Shaping a nanobody to a helical repeat protein

How does a binder grip a helical surface where small hydrophobic patches lie among amides and charged side chains? Burying a leucine or isoleucine is generally favorable, but every polar group covered along with it gives up water and needs a new partner. That is the problem posed by our target, a tetratricopeptide repeat protein from Steroidobacter.

Target sequence: MPEPVPAPVVREPTLSPASRALVNQAQIQLQSKNYPVAASSIERALRIEPGNPLLWIELGKVRQAEGNYVQAENMGRKAASMSVNAPRANSAAWSLIAESLRARGKNVQAREAELRAQGVR

Starting nanobody sequence: QVQLQESGGGLVQAGGSLRLSCAASRSTSDYALMNWYRQPPGMQRELVATIPYEGNTFYADSVKGRFTISRDRARNTVYLQMNSLKPEDTGVYYCNANKNDIYSLRSEDYWGQGTQVTVSS

This is the structural model for those sequences.
Amino acid sequence: MPEPVPAPVVREPTLSPASRALVNQAQIQLQSKNYPVAASSIERALRIEPGNPLLWIELGKVRQAEGNYVQAENMGRKAASMSVNAPRANSAAWSLIAESLRARGKNVQAREAELRAQGVR
Amino acid sequence: QVQLQESGGGLVQAGGSLRLSCAASRSTSDYALMNWYRQPPGMQRELVATIPYEGNTFYADSVKGRFTISRDRARNTVYLQMNSLKPEDTGVYYCNANKNDIYSLRSEDYWGQGTQVTVSS
């Protein structure tokens, strides 16, 4: 895979049409607080696109809404690892990590994650 | 931010039809879910129908086959066609835009003021 200087890698990921449909379904279910069905829809999209950080972020949002902050942080970290060349996705991943850490009372680690979300290494 | 204005409510006999409109002050593109909710007298607000920016519509079981959500993108307007109306459909109908930016942890909800639908037997 050539990654030439005009920089395909400074590319925010997009959702395929199939993944967008599943994310829409998950968001509808999240509005109704049906967390298991919301998560299942995102997990189906992840079987199609396991390397798309947007899907890991969306799944992490569902885990956070249901109070599963350990899993939300884990999913944020997966997304962060996949988004080193995607600044918007990376920032969203670190914000998810930070919010999840704060919910668990890990305020020092949360502040460090917030700085990474802002682009401060 | 978006401002939403509903219209088209009124008094109708059971078995009749009404078409509700929700005019938005600007485009609601970019992953927004456009929803119709209703609040029956003395009850909690409930989701009736959803139209995503792209993809398939969703309906509550109680209205499937009778109600149709649609949009006119040029007019920034979402419609709810309500056929075979029943007294149980009586309530205040609200238009809602759920702006769920995939890069943000929090969704934003924008609500119209509501329009009354009364279905007499």

All structures and effects on binding here are computed, and none has been tested by experiment. Numbering runs sequentially along each chain and follows no antibody scheme. Each variant is compared with the parent sequence, meaning the best design so far, and every substitution lies in one of the nanobody's binding loops, CDR1, CDR2 or CDR3.

What does Leu33Met do to binding?

Prediction: It weakens binding greatly. Leu33 in CDR1 rests against the target's Gln27 and Ile28, and with methionine there the complex has no reliable modeled arrangement. A compact, branched side chain may suit this spot better than a longer, flexible one. We keep leucine.

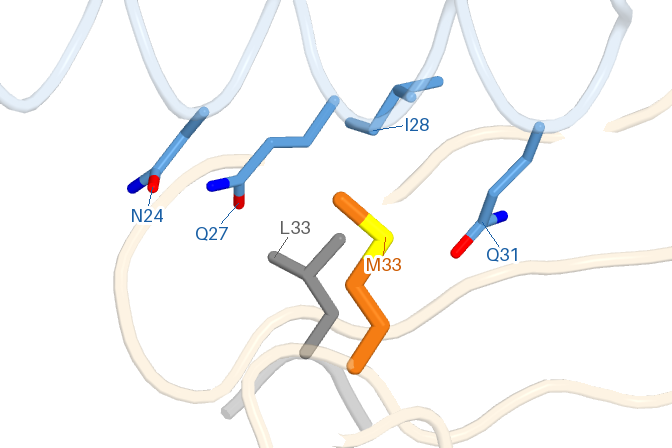
Leu33Met near target Asn24, Gln27, Ile28 and Gln31, with the old side chain in gray, the new one in orange and target residues in blue. These views use one predicted model apiece and draw its polar contacts as dashes; the text follows the consensus of the predictions, so the two can differ.

Does the Gly55Gln variant show enhanced affinity over the parent sequence?

Prediction: No, it is sharply diminished. Gly55 in CDR2 only grazes the target's Asn24, yet the glutamine variant cannot be placed on the target with confidence. So faint a contact explains little, but glycine permits backbone angles that other residues resist, and the loop may depend on that. Glycine stays.

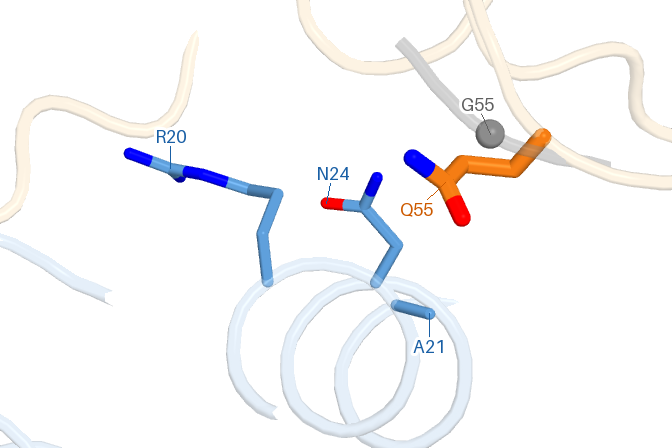
Gly55Gln beside target Arg20, Ala21 and Asn24.

What is the expected affinity change for the Ser104Arg/Leu105Val variant?

Prediction: None to speak of. Position 104 in CDR3 hydrogen bonds to the target's Lys61 through the backbone, and that bond survives the change of side chain. Valine at 105 meets target Ser95, Leu96 and Glu99, as leucine does. The binder's Asn100 gains a hydrogen bond to target Lys61, but there is no net benefit and neither substitution is kept.

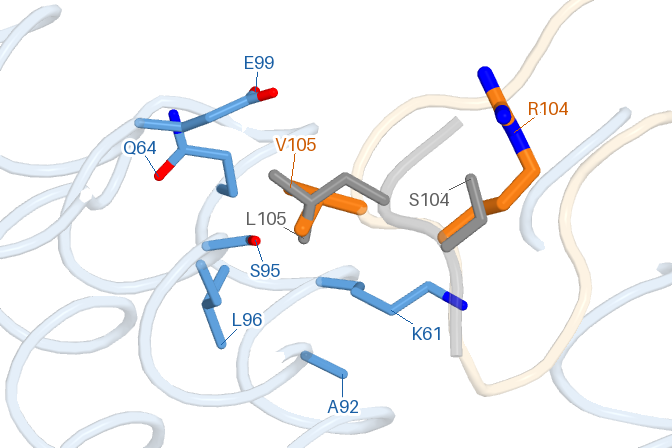
Ser104Arg/Leu105Val with target Lys61, Ser95, Leu96 and Glu99.

Is binding to the target enhanced by the Ile102Thr variant?

Prediction: Yes, enhanced. Ile102 in CDR3 lies against target Leu15, Leu54 and Glu58, with a backbone hydrogen bond to Lys61. Threonine gives up Leu15 and that bond, but touches target Leu54, Ile57 and Glu58 and hydrogen bonds to Glu58. The binder's Asn100 also bonds to target Lys61. Threonine plausibly suits this boundary by offering a methyl group to the hydrocarbon and a hydroxyl to the carboxylate. Ile102Thr enters the parent sequence.

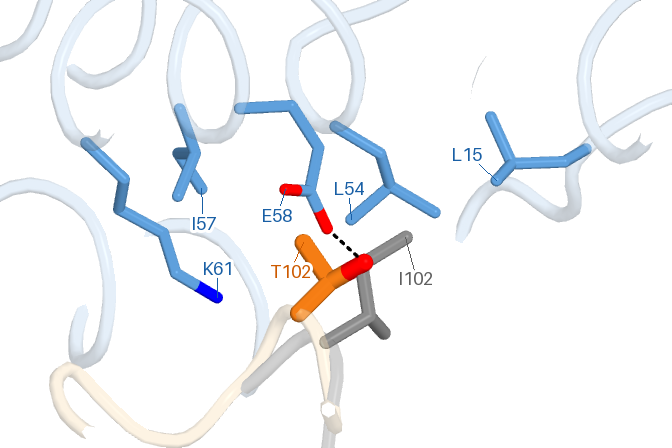
Ile102Thr among target Leu15, Leu54, Ile57, Glu58 and Lys61.

How would you classify the effect of Asn98Asp/Arg106Lys on affinity: enhancing, neutral, or detrimental?

Prediction: Strongly detrimental. In the parent's CDR3, Asn98 brushes target Gln27 and Gln31, while Arg106 forms a salt bridge with target Glu99. The variant yields no trustworthy bound structure. Aspartate may put a charge where it is poorly accommodated, or lysine may lack arginine's reach, and we cannot separate the two effects. Both substitutions are dropped.

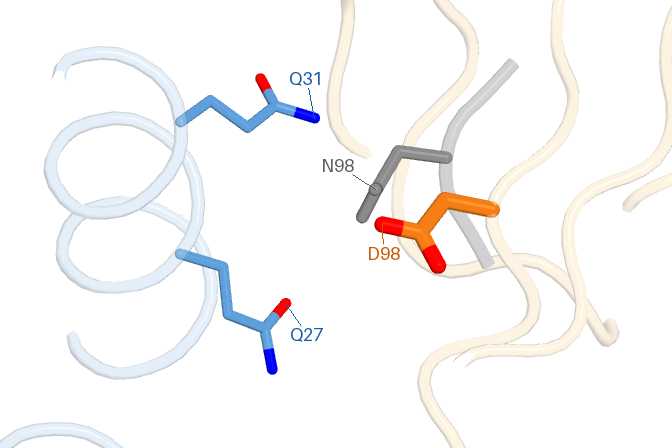
Asn98Asp near target Gln27 and Gln31.

What does Tyr103Phe do to binding?

Prediction: It weakens binding severely. Tyr103 in CDR3 sits against the target's Leu54, Arg88 and Ala89, and without its hydroxyl the nanobody's placement becomes uncertain. The tyrosine shows no hydrogen bond to the target, so the contacts leave this loss unexplained. The parent sequence is unchanged.

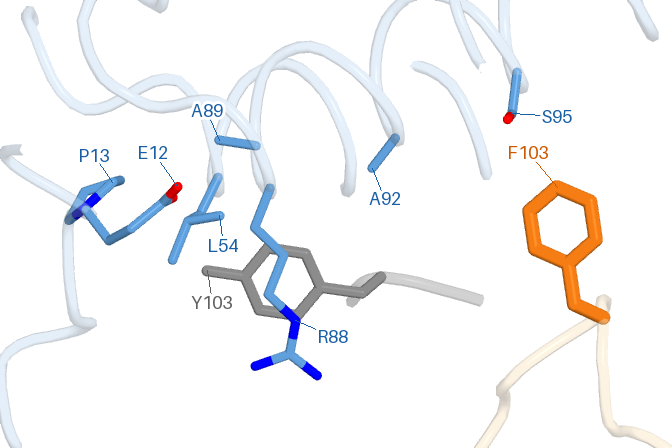
Tyr103Phe, laid onto the earlier design's pose, with target Glu12, Leu54, Arg88 and Ala89.

Does the Thr102Tyr variant show enhanced affinity over the parent sequence?

Prediction: No, it is comparable. Tyrosine leaves threonine's partners, target Leu54, Ile57 and Glu58, to lie against Leu15, Arg20 and Val23 and hydrogen bond to Asn24. Elsewhere, binder Leu33 reaches target Asn24, binder Glu54 forms a salt bridge with target Arg20, and binder Tyr103 trades target Ala89 for Glu12. The hydrogen bonds from binder Thr102 and Asn100 to target Glu58 and Lys61 disappear. Gains and losses seem to cancel, and the parent keeps threonine.

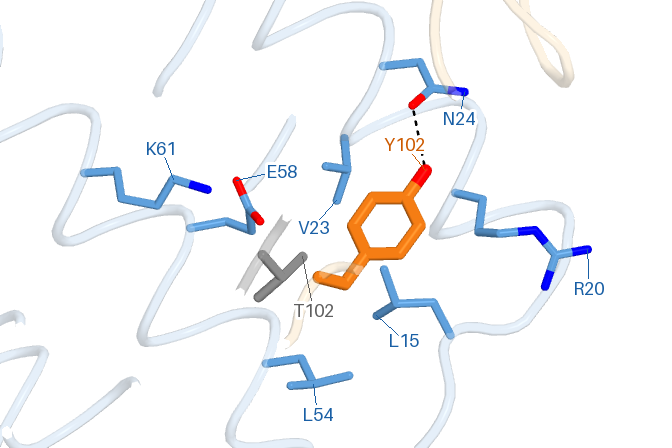
Thr102Tyr with target Leu15, Arg20, Val23, Asn24, Leu54 and Glu58.

What is the expected affinity change for the Tyr103Phe/Leu105Val variant?

Prediction: A large decrease. Phenylalanine retains the tyrosine's contacts with target Leu54, Arg88 and Ala89 and adds Glu12, while valine still meets target Ser95, Leu96 and Glu99. Nothing there accounts for the drop, a reminder that touching the same neighbors need not mean fitting them equally well. The pair is set aside.

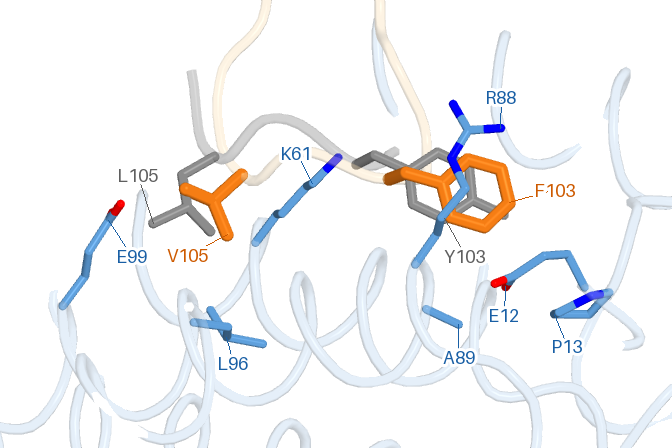
Tyr103Phe/Leu105Val with target Glu12, Arg88, Ala89, Leu96 and Glu99.

Is binding to the target enhanced by the Ala32Asn/Tyr103Phe variant?

Prediction: Yes, enhanced. Position 32 in CDR1 only skims target Asn24, as either alanine or asparagine, and Phe103 again adds target Glu12 to the ring's existing partners. Binder Leu33 now contacts target Asn24, and binder Asn100 gains a hydrogen bond to target Glu58.

Since Tyr103Phe alone fares badly in this same parent, Asn32 makes the difference when phenylalanine is present, perhaps by adjusting how the loops sit. We have no variant with Ala32Asn alone to tell us whether phenylalanine contributes. Both substitutions are carried forward.

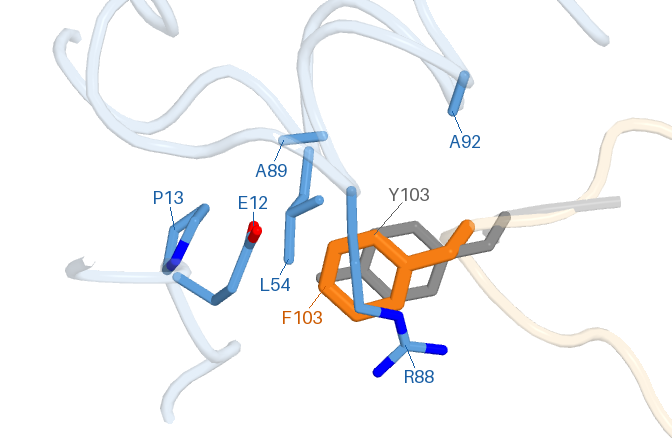
Tyr103Phe among target Glu12, Pro13, Leu54, Arg88, Ala89 and Ala92.

Is the effect of Leu105Val on affinity enhancing, neutral, or detrimental?

Prediction: Highly detrimental. In this parent, Leu105 touches target Lys61 as well as Ser95, Leu96 and Glu99, and the shorter valine loses Lys61. Leucine lacks that contact in the starting design, which might explain why valine is tolerated there, although the accompanying Ser104Arg clouds the comparison. Leucine remains.

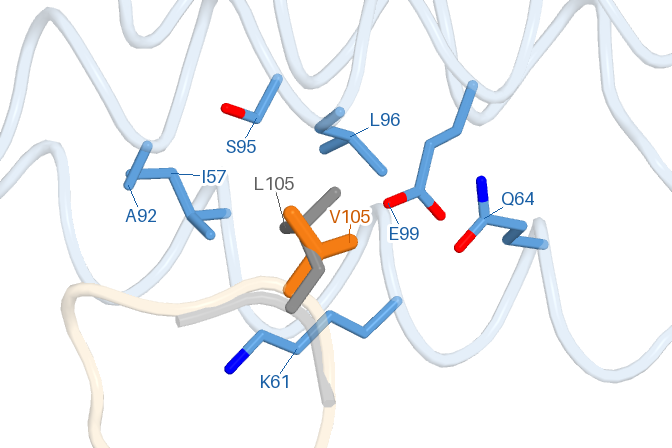
Leu105Val facing target Lys61, Ser95, Leu96 and Glu99.

What does Asn98Gln do to binding?

Prediction: It weakens binding greatly. The binder's Asn98 makes only glancing contact with target Gln27 and Gln31, yet lengthening it by a methylene group leaves no dependable model of the complex. Together with the Asn98Asp/Arg106Lys result, this suggests that a short, neutral amide helps support CDR3. We retain asparagine.

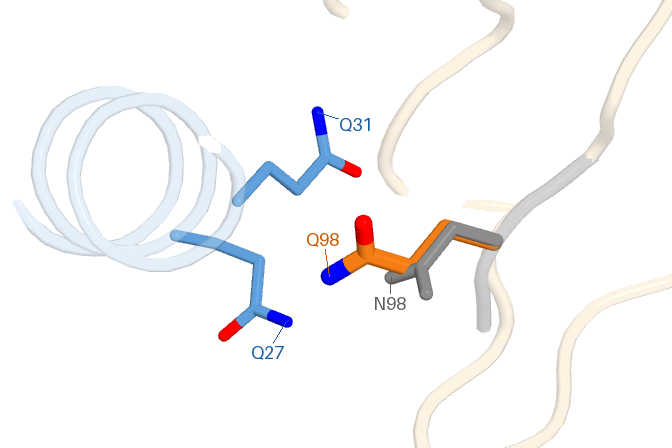
Asn98Gln, laid onto the earlier design's pose, near target Gln27 and Gln31.

Does the Gly55Tyr variant show enhanced affinity over the parent sequence?

Prediction: No, it is much diminished. Gly55 now lightly touches target Ala21 and Gln25, whereas tyrosine finds no stable partner. Its neighbors suffer too: binder Glu54 loses its contact with target Arg20 and its backbone hydrogen bond to Asn24, and binder Asn56 loses a backbone hydrogen bond to target Gln25. As with glutamine, adding a side chain probably disturbs the way CDR2 lies along the helix. Glycine stays again.

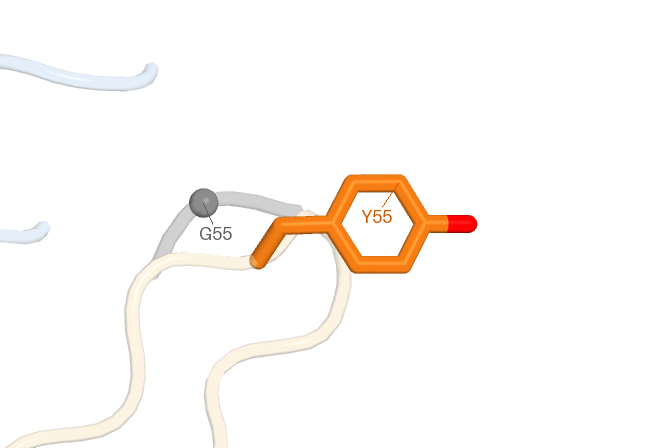
Gly55Tyr, with the old binder laid onto the new pose and no target residue near enough to draw.

What is the expected affinity change for the Glu54Gln variant?

Prediction: Essentially none. In CDR2, glutamine reproduces glutamate's contact with target Arg20 and its backbone hydrogen bond to target Asn24. Neither interaction requires a negative charge, which may be why a neutral residue of similar shape serves equally well. The substitution is not adopted.

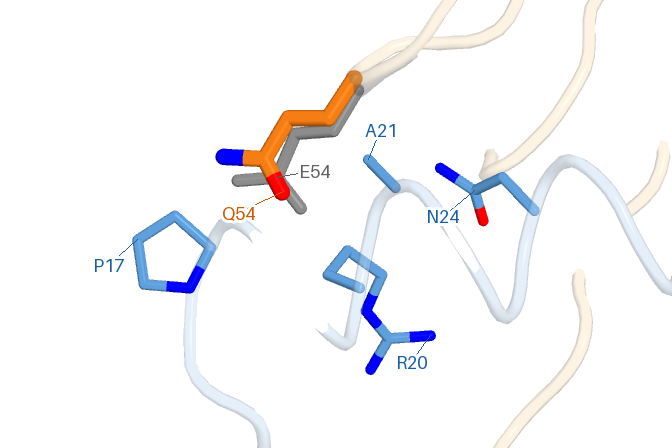
Glu54Gln beside target Pro17, Arg20, Ala21 and Asn24.

Is binding to the target enhanced by the Pro52Ser/Thr102Leu variant?

Prediction: No, it is essentially unaltered. In this parent, Thr102 contacts only target Leu54, and leucine adds Leu15 and Glu58. In CDR2, however, Pro52 rests on target Asn24, while serine merely grazes Asn24 and Ile28. Binder Leu33 loses target Asn24, and binder Glu54 loses target Arg20 and exchanges its backbone hydrogen bond to Asn24 for another hydrogen bond to that residue. Binder Thr50 gains a bond to target Gln31. Better packing in CDR3 may offset looser packing around CDR2, and neither substitution is kept.

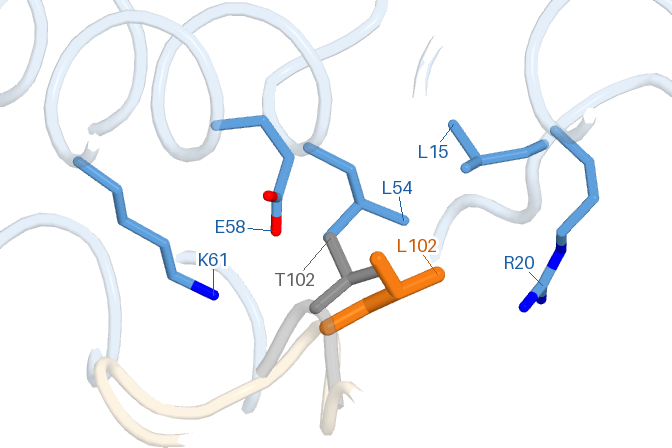
Thr102Leu among target Leu15, Arg20, Leu54, Glu58 and Lys61.

How would you classify Thr102Tyr in the present parent sequence: enhancing, neutral, or detrimental?

Prediction: Enhancing. Tyrosine keeps threonine's contact with target Leu54 and extends to Leu15, although binder Asn100 loses its contact with target Gln27. In the earlier parent, the same substitution sacrifices Leu54 and a hydrogen bond to target Glu58. Here threonine has no such bond to lose, so the ring plausibly adds hydrophobic contact at less cost. Thr102Tyr is kept.

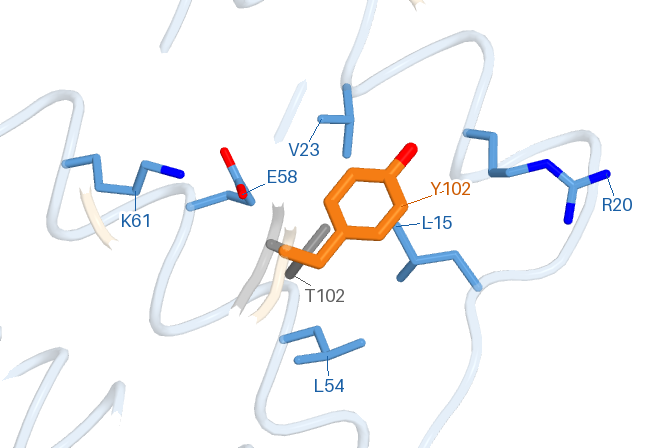
Thr102Tyr among target Leu15, Arg20, Val23, Leu54, Glu58 and Lys61.

The best design overall is therefore Ala32Asn/Ile102Tyr/Tyr103Phe relative to the start. It is predicted to bind far better than the starting nanobody, and its interface is modeled with confidence.

Final sequence: QVQLQESGGGLVQAGGSLRLSCAASRSTSDYNLMNWYRQPPGMQRELVATIPYEGNTFYADSVKGRFTISRDRARNTVYLQMNSLKPEDTGVYYCNANKNDYFSLRSEDYWGQGTQVTVSS

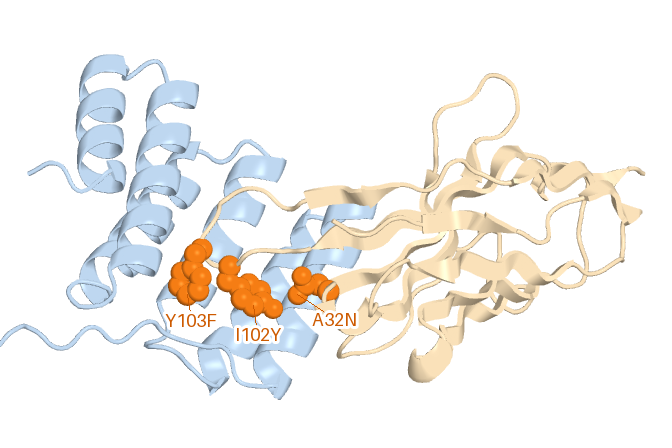
The whole final complex, with the target in pale blue, the binder in pale orange and the side chains that differ from the start as orange spheres.

So what does this target want from a binder? Along the target helix from Arg20 to Gln31, the predictions favor close packing flanked by hydrogen bonds. The binder's Leu33, Thr50, Pro52 and Phe58 gather around target Ile28, and binder Asn35 bonds to target Gln31. Binder Glu54 and Asn56 make backbone hydrogen bonds to target Asn24 and Gln25. Glu54 also forms a salt bridge with target Arg20 in the final model, though its charge appears dispensable in the preceding parent.

In CDR3, the predictions favor aromatic rings at 102 and 103, accompanied by Asn32 in CDR1. Tyr102 spans target Leu15 and Leu54, and Phe103 lies against target Glu12, Leu54, Arg88 and Ala89. The charged target residues Glu58 and Lys61 find polar partners in binder Asn100, with a backbone bond from binder Ser104 also holding Lys61. At binder position 105, leucine supplies the hydrophobic reach to cover target Ser95, Leu96 and Glu99.

The predictions argue against methionine at binder position 33, bulky replacements for Gly55, a longer amide at 98, the Asn98Asp/Arg106Lys pair, valine alone at 105, and Phe103 without Asn32. They also favor treating lightly contacting residues with care, and judging each substitution in the sequence that will carry it.